# Substitutions at the interface between a nanobody and a hotdog fold thioesterase

Target, a hotdog fold thioesterase from Actinomycetes: MNLPDIAGLPAELGITDLYAEPGLARASLTVAPKHLAPIGRLHAGTSVTLADTVCGYGCLASLPDGATGFATSTITSHHVSTAEVGDSLAVEARLVHGGRTTQLWEAGVHRTSDGKLVTTVRVLQQLLYPR

Starting binder, a nanobody (VHH): QVQLQESGGGLVQAGSSLRLACAATGSVSTMSSMGWYRQAPGKQRGMVAIIFRFGWEKYADSVKGRFTISRDNAKNTVYLQMNSLKPEDTATYYCHADFYDSSDDSAEQYDYWGQGTQVTVSS

Here is the predicted structure of the unmutated complex.
């Protein structure tokens, strides 16, 4: 499976350790000042972008025959903790349902300093086919 | 309520192996992560190994290739197999478990620490 190199928004955020295989994906992010909201807490969008990126790579690694890509239709997230500058975020994602036209992924974002869950996410992708 | 019970620490010679265990008992819900942390005198507590809900294992660089974390879901127990022990591994080892429960209208997160088990590695 040939997966695209990290670029665009994921690269600007500094996502590292990206790995994807059919049904599973993971990555890391070290929290820096640019990842914070103006009030000094981890920006919820940082967590969502990290999880969505990882689910997207998982989706590409899990495409059925004939599919050429995907478009994300829904992201649902719950934010339950924050993380501090210098901490590492770890994202683990798993395919919940893989059909011919859709994939549903779930992901957990954890901080590694104490292992606590920061954000949980579900992502629904629509699969794209040529015609 | 969850209680963590650690075991398996001790005094060993360099190059030896130990296996730590941490059993979670009580009203255990979905585990989001379990792991081992260690603290040597004069140092801050640091991550040694974590296993996440879907099985991803992360390790501190200093223990990669020597330590292995594993989980027995039937027993709600996490293990740390420590091979090729070095004097630098001497520390108090703490088990930590993090749980996330969304079975009702509210999302609840709670975590627990064990009391620690001493590992001492002599040269």
């Amino acid at each position: 499976m040939n997966l695209p190199d990290i670029a665009g928004l994921p690269a600007e955020l500094g996502i590292t350790d990206l790995y994807a295989e059919p049904g599973l994906a993971r990555a890391s992010l070290t929290v820096a000042p640019k990842h914070l909201a103006p009030i000094g807490r981890l920006h919820a969008g940082t967590s969502v972008t990290l999880a969505d990126t990882v689910c997207g790579y998982g989706c590409l690694a899990s495409l059925p025959d004939g599919a050429t890509g995907f478009a994300t239709s829904t992201i649902t997230s719950h934010h339950v903790s924050t993380a501090e500058v210098g901490d590492s975020l770890a994202v683990e994602a798993r395919l919940v349902h893989g059909g011919r036209t859709t994939q549903l992924w779930e992901a957990g974002v954890h901080r590694t300093s104490d292992g606590k869950l920061v954000t949980t996410v579900r992502v629904l992708q629509q699969l794209l086919y040529p015609r | 309520q969850v209680q963590l019970q650690e075991s398996g620490g001790g005094l060993v010679q360099a190059g030896s192996s130990l296996r730590l265990a941490c059993a979670a008992t009580g009203s255990v819900s979905t585990m989001s992560s379990m792991g081992w942390y260690r603290q040597a005198p004069g140092k801050q507590r640091g991550m040694v190994a974590i296993i996440f809900r879907f099985g991803w294992e992360k390790y501190a660089d200093s223990v990669k290739g020597r330590f292995t974390i594993s989980r027995d879901n039937a027993k709600n127990t996490v293990y740390l197999q420590m091979n090729s022990l070095k004097p630098e591994d001497t520390a108090t080892y703490y088990c930590h478990a993090d749980f996330y429960d969304s079975s009702d209208d509210s999302a609840e997160q709670y975590d627990y620490w064990g009391q620690g088990t001493q590992v001492t590695v002599s040269s």

The site combined a patch of target strands, including A90, E92 and H110, with a loop running from T112 to L117. The binder's CDR2 lay against the strands, while CDR1, CDR3 and framework residue Y37 reached the loop. Residues are numbered sequentially along each chain, not by an antibody scheme.

All structures here were computed, and every statement about binding is a prediction drawn from a modeled interface, not a measurement. Each step altered the parent sequence, meaning the best design up to that point.

## Contacts around target E92 and K116

Step 1, F54A+D98L, was expected to reduce affinity sharply. In the parent sequence, binder F54 in CDR2 had rested against target E92, A93, R94 and E106, while D98 in CDR3 touched target K116 and hydrogen-bonded to the L117 backbone. The variant could not be placed reliably. Alanine removes a broad ring and leucine cannot form hydrogen bonds, so either could have contributed.

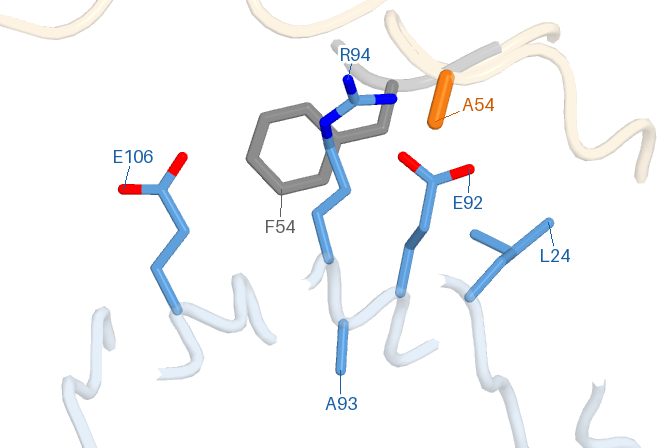
F54A beside target L24, E92, A93, R94 and E106, with the old side chain in gray, the new one in orange and target residues in blue. Dashes in these pictures mark polar contacts in a single prediction; the description keeps to bonds found in a majority of the models.

With S32T+Q109Y in step 2, predicted affinity increased. In CDR1, T32 hydrogen-bonded to target H110, as the S32 backbone had. In CDR3, Y109 gave up glutamine's hydrogen bond to target S81 but added contact with V80 and L117, keeping the K116 contact and the bond to the L117 backbone. Extra nonpolar packing may have helped, although neither substitution was tested alone. Both entered the parent sequence.

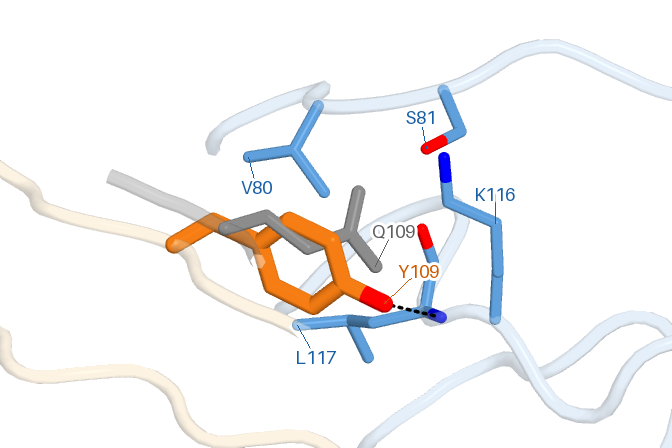
Q109Y beside target V80, S81, K116 and L117.

Step 3 introduced K58Y+Y109Q and was expected to enhance affinity. In CDR2, Y58 lost lysine's hydrogen bond to target S28 but still lay against A90 and T112, a small-residue surface that plausibly suits a flat ring. Restored Q109 kept the K116 contact and L117 backbone bond, while tyrosine's packing against V80 and L117 disappeared. The ring at 109 was therefore dispensable. The parent sequence now carried S32T+K58Y.

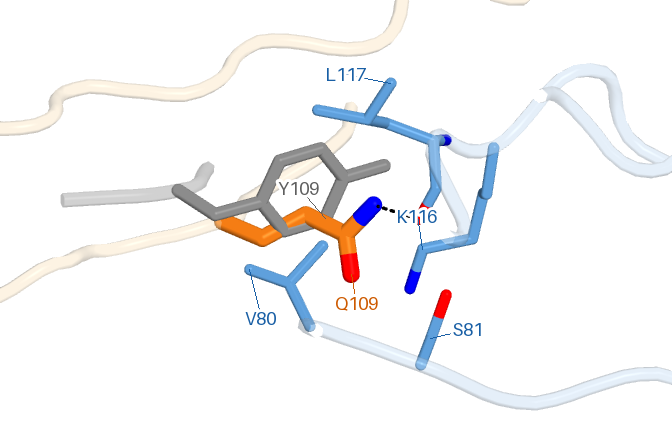
Y109Q beside target V80, S81, K116 and L117.

## The strand surface and the neighboring T112

Predicted affinity fell steeply in step 4, T32V+F52Y, and no dependable binding mode emerged. Binder T32 had only grazed target H110 and L117, whereas F52 in CDR2 had packed against A90, E92 and H110. An added hydroxyl may have crowded that pocket, though the loss of threonine's hydroxyl could also have mattered.

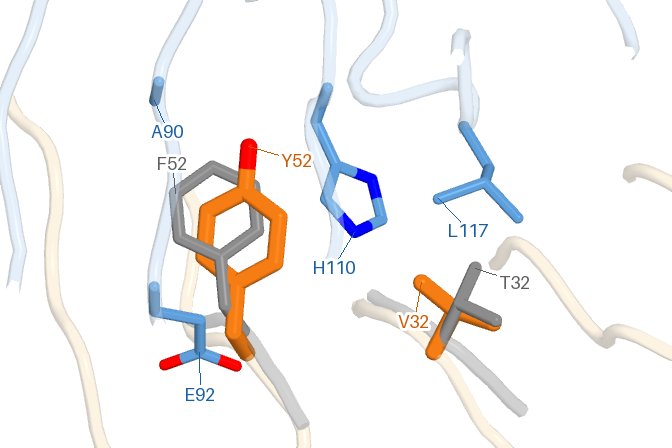
T32V+F52Y laid onto the earlier design's pose, with target A90, E92, H110 and L117.

For F54Y+D98P, step 5, the model gave a large decrease in predicted affinity. Y54 gained a hydrogen bond to target E106 but no longer packed against it or A93. P98 touched target G115 and K116 but lacked aspartate's bond to the L117 backbone. Proline also restricts backbone shape and may have disturbed CDR3. A new hydrogen bond did not guarantee a better design.

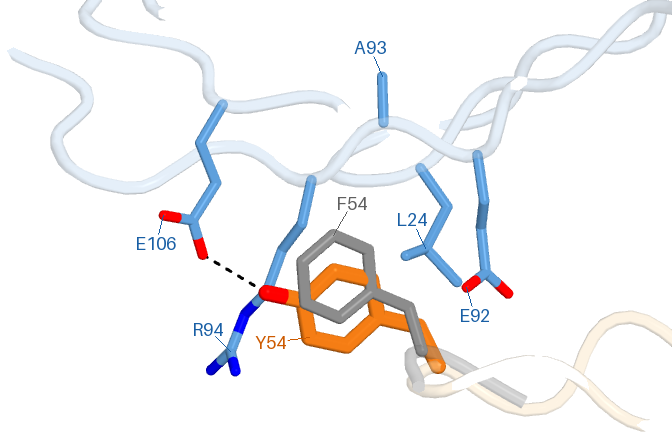
F54Y beside target L24, E92, A93, R94 and E106.

Step 6 shortened or simplified side chains with S33A+I50T and was expected to reduce affinity greatly. In CDR1, A33 could not make serine's hydrogen bond to the target G115 backbone. At the base of CDR2, T50 lost isoleucine's contact with target T112. Both residues thus drew back from the target loop, with nothing gained in exchange.

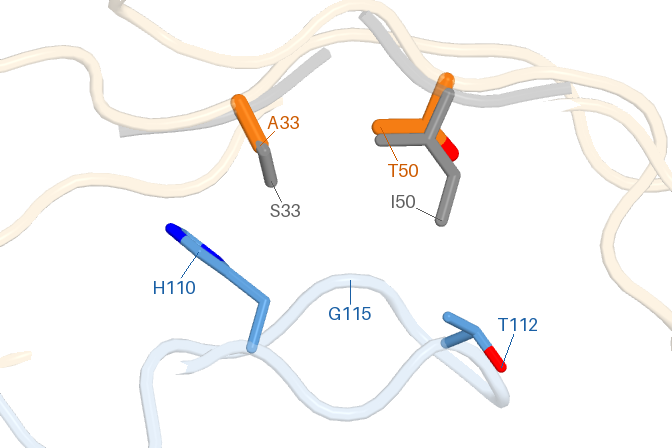
S33A+I50T beside target H110, T112 and G115.

At the same positions, step 7 tried S33N+I50L, and predicted affinity dropped substantially. N33 kept the bond to the target G115 backbone and added one to H110, while L50 still touched T112. Elsewhere, binder F54 lost contact with target A93 and binder D111 with K116. The local contacts did not explain so large a decrease.

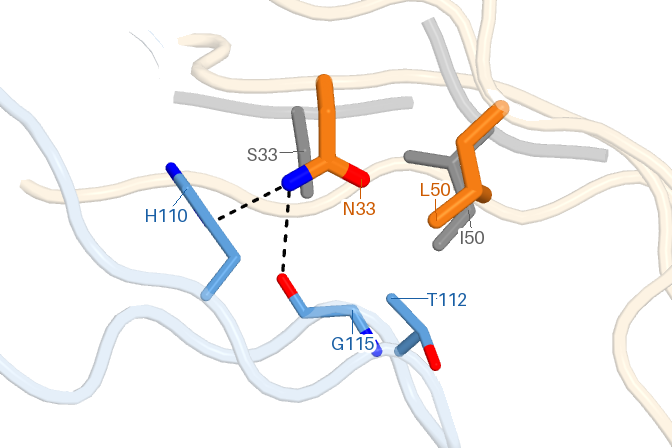
S33N+I50L beside target H110, T112 and G115.

## The K116 loop and the flanks of CDR2

H96W+Q109F, in step 8, was expected to reduce affinity markedly. In CDR3, W96 preserved histidine's hydrogen bond to the target D114 backbone and touched G115. F109, however, had no lasting contact with the target, forfeiting the K116 contact and L117 backbone bond. Since tyrosine had been accepted at 109, ring size alone was an unlikely cause. The bulky tryptophan may have shifted the fit.

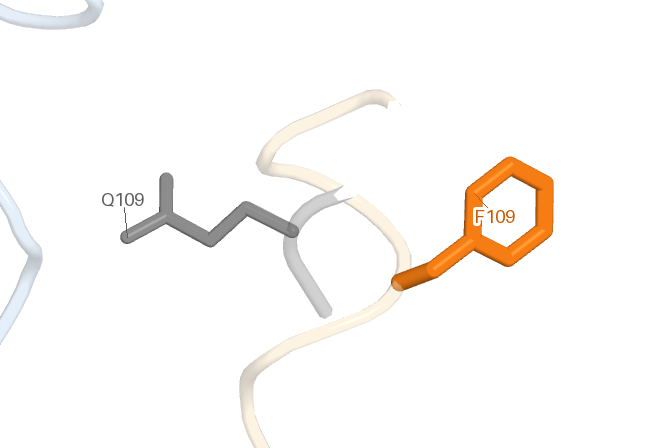
Q109F with the old binder laid onto the new pose, where no target residue is close enough to be drawn.

Predicted affinity decreased with W56F+Y100L in step 9. Binder W56 in CDR2 had covered target R26, A27, A90, V91 and E92. F56 retained R26 and E92, including the backbone hydrogen bond, but otherwise moved toward Y19, L24 and A25. In CDR3, L100 kept tyrosine's contact with target L117 but not with V80 or T120. The larger side chains probably spanned these surfaces better.

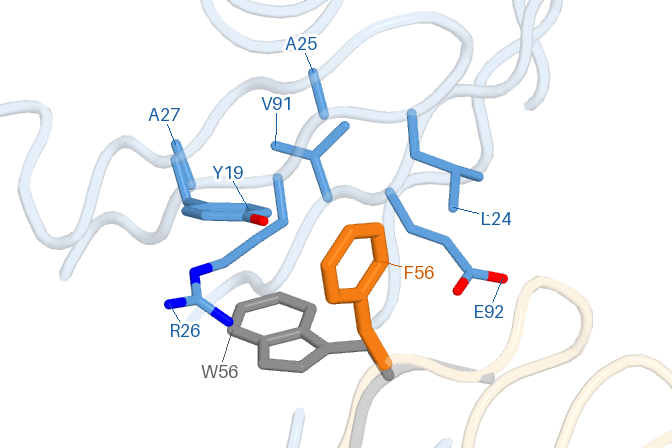
W56F beside target Y19, L24, A25, R26, A27, V91 and E92.

Step 10, F52W+F54N, brought a large decrease in predicted affinity and left the complex without a reliable arrangement. The two binder phenylalanines had both touched target E92, with F52 extending to H110 and F54 to R94. Tryptophan may have been too large for the first site, and asparagine too small and polar for the second.

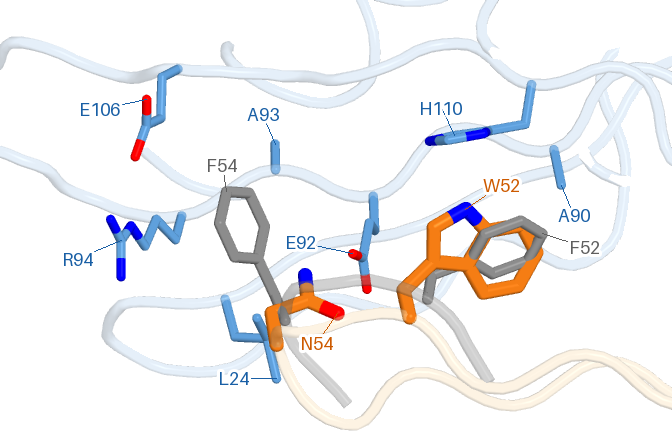
F52W+F54N laid onto the earlier design's pose, with target L24, A90, E92, A93, R94, E106 and H110.

The pair I50D+D98Y was expected to reduce affinity severely in step 11, and its placement was likewise uncertain. A carboxylate replaced the hydrocarbon that had touched target T112, and burying such a charge is usually costly. Tyrosine also put a much larger group where binder D98 had met target K116 and L117.

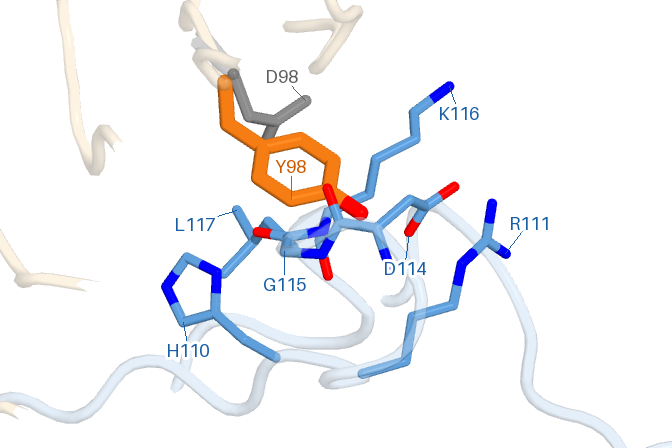
D98Y laid onto the earlier design's pose, with target H110, R111, D114, G115, K116 and L117.

In step 12, R53E+Y58R lowered predicted affinity considerably and yielded no trustworthy complex. Binder R53 had bonded to target E92 through its backbone while lying near the like charge of R94, so glutamate might have seemed complementary. However, it also brought negative charge toward E92, and R58 replaced the ring against target A90 and T112. Any relief of repulsion was apparently outweighed.

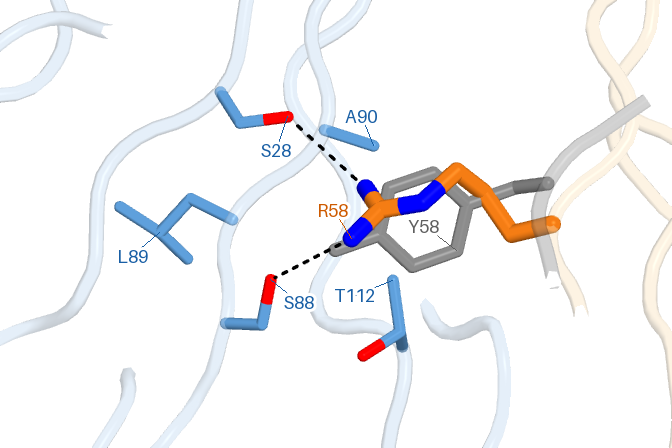
Y58R beside target S28, S88, L89, A90 and T112.

Step 13, Q109R+D111G, was expected to reduce affinity. R109 made a backbone hydrogen bond to target K116 in place of glutamine's bond to L117. G111 in CDR3 hardly reached K116 and lost aspartate's salt bridge, although binder D98 formed one instead. Removing an acid and adding a base beside a lysine probably worsened the charge balance.

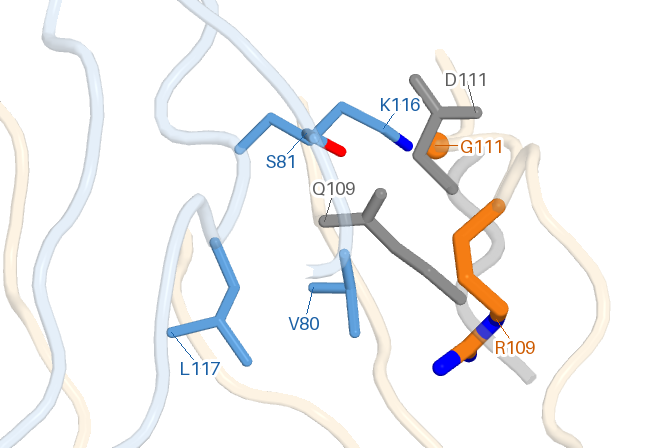
Q109R+D111G beside target V80, S81, K116 and L117.

## The H110 pocket and CDR3 near H78

With F52R+R53T in step 14, predicted affinity decreased sharply, and the binder found no convincing position. Arginine could in principle pair with target E92, but it replaced a ring that also covered A90 and H110. T53 removed the like charge near target R94, yet this did not rescue the variant.

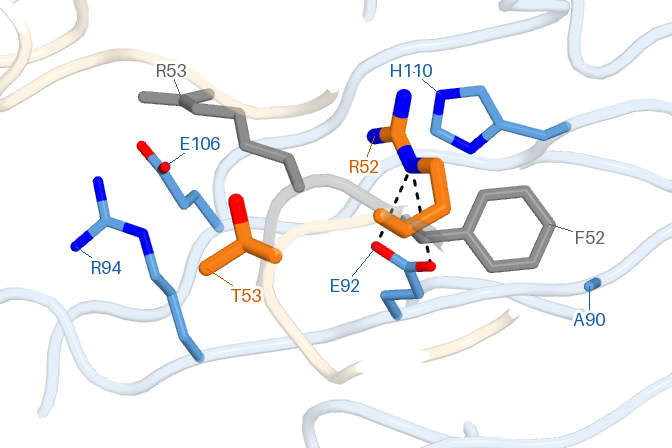
F52R+R53T beside target A90, E92, R94, E106 and H110.

Step 15 combined D98L+S106G, and predicted affinity increased. L98 gave up aspartate's K116 contact and L117 backbone bond, only brushing target H110, G115 and L117. In CDR3, G106 grazed target H78, where serine had made no lasting contact. These light contacts did not explain the gain. Leucine may have avoided the cost of shielding a charge from water, or glycine may have eased a turn.

Both substitutions entered the parent sequence. The acceptance of D98L here suggested that F54A had been the main liability in step 1, although the backgrounds differed.

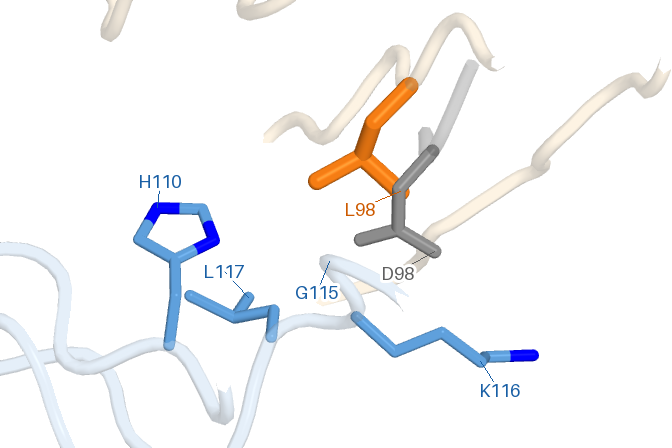
D98L beside target H110, G115, K116 and L117.

I50E+W56F, step 16, was expected to reduce affinity greatly and produced no reliable model of the complex. Binder I50 had touched target T112, and W56 had covered R26, A27, A90 and E92. Because a W56F variant had remained docked in step 9, the new charge at 50 was the likelier cause, consistent with step 11.

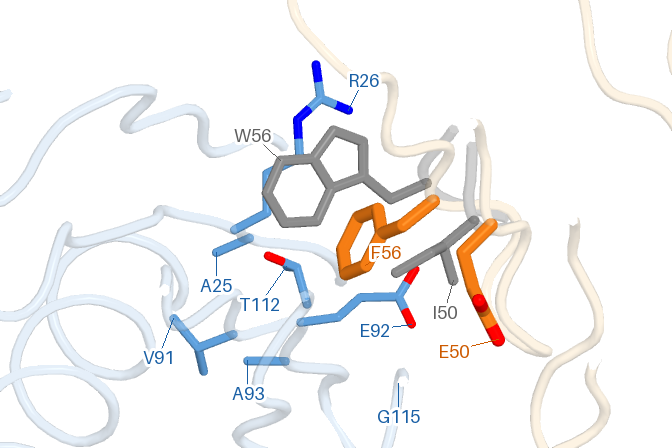
I50E+W56F laid onto the earlier design's pose, with target A25, R26, V91, E92, A93, T112 and G115.

A steep decrease in predicted affinity followed S102I+D111F in step 17. In CDR3, I102 touched target T120 as serine had, but the backbone hydrogen bonds from binder S103 and D104 to target H78 disappeared. F111 still lay against target K116 but could not form a salt bridge. The greasier side chains apparently did not repay these polar losses.

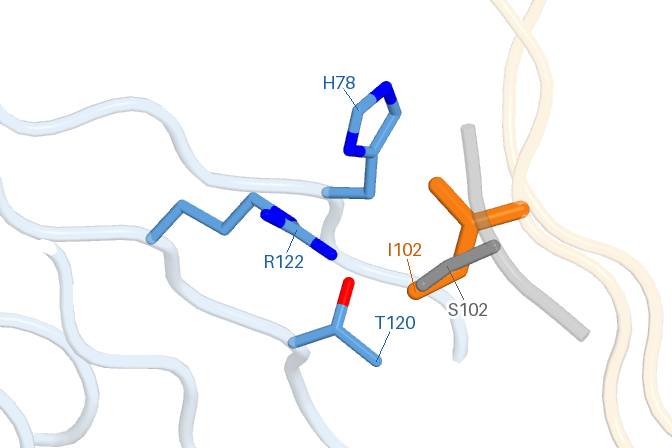
S102I beside target H78, T120 and R122.

Step 18, F52R+G106N, was expected to reduce affinity strongly, and the binder could not be placed with confidence. Arginine again displaced the ring against target A90, E92 and H110, while asparagine added bulk where binder G106 had skimmed H78. The similar result in step 14 pointed toward F52R, without excluding a cost from G106N.

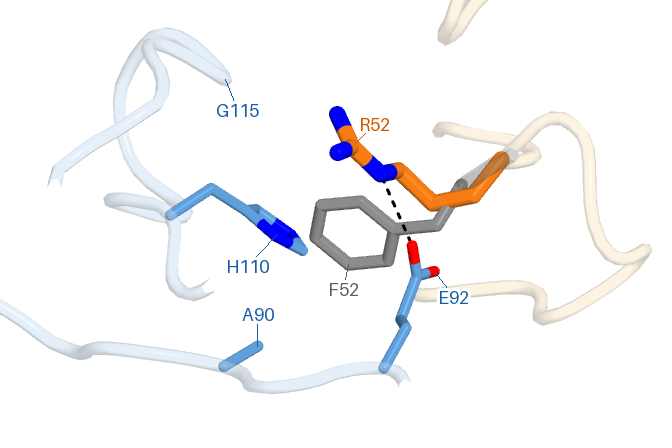
F52R beside target A90, E92, H110 and G115.

## The complete interface

The best design came from step 15 and carried S32T+K58Y+D98L+S106G. Its predicted affinity was much higher than that of the starting binder, and its interface was modeled with confidence.

Final sequence: QVQLQESGGGLVQAGSSLRLACAATGSVSTMTSMGWYRQAPGKQRGMVAIIFRFGWEYYADSVKGRFTISRDNAKNTVYLQMNSLKPEDTATYYCHALFYDSSDDGAEQYDYWGQGTQVTVSS

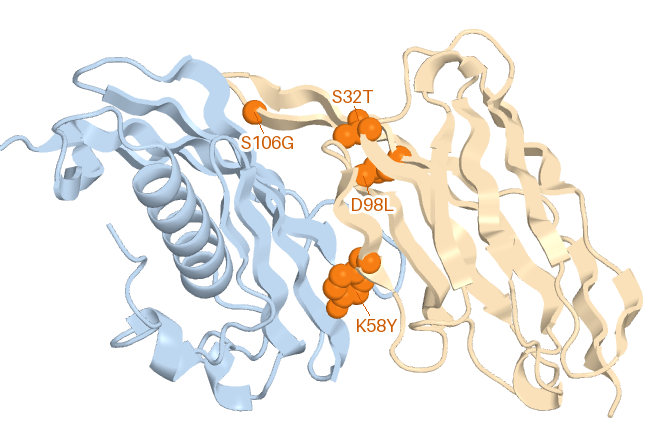
The whole final complex, with the target in pale blue, the binder in pale orange and side chains that differ from the start as orange spheres.

The predictions favored an aromatic CDR2 over the target strands: F52 against A90 and H110, F54 against L24 and R94, W56 against R26 and A27, and Y58 against A90 and T112. The binder backbone from 53 to 56 hydrogen-bonded to target E92. Every variant that altered either phenylalanine fared far worse, even with tyrosine, though always alongside another substitution.

Along the target loop, the models favored isoleucine at binder 50 against T112, with Y37 and H96 bonding to the loop backbone. Binder 109 suited a side chain able to bond to the L117 backbone, as glutamine and tyrosine did, and 111 suited an acid paired with K116. Binder Y100 covered target L117 and T120, and the neighboring CDR3 backbone bonded to H78, with small residues at 102 and 106. Position 98 accepted leucine.

The predictions argued against charge at binder 50 or 52, smaller side chains in place of the interface aromatics, and trading the K116 salt bridge for hydrophobic bulk.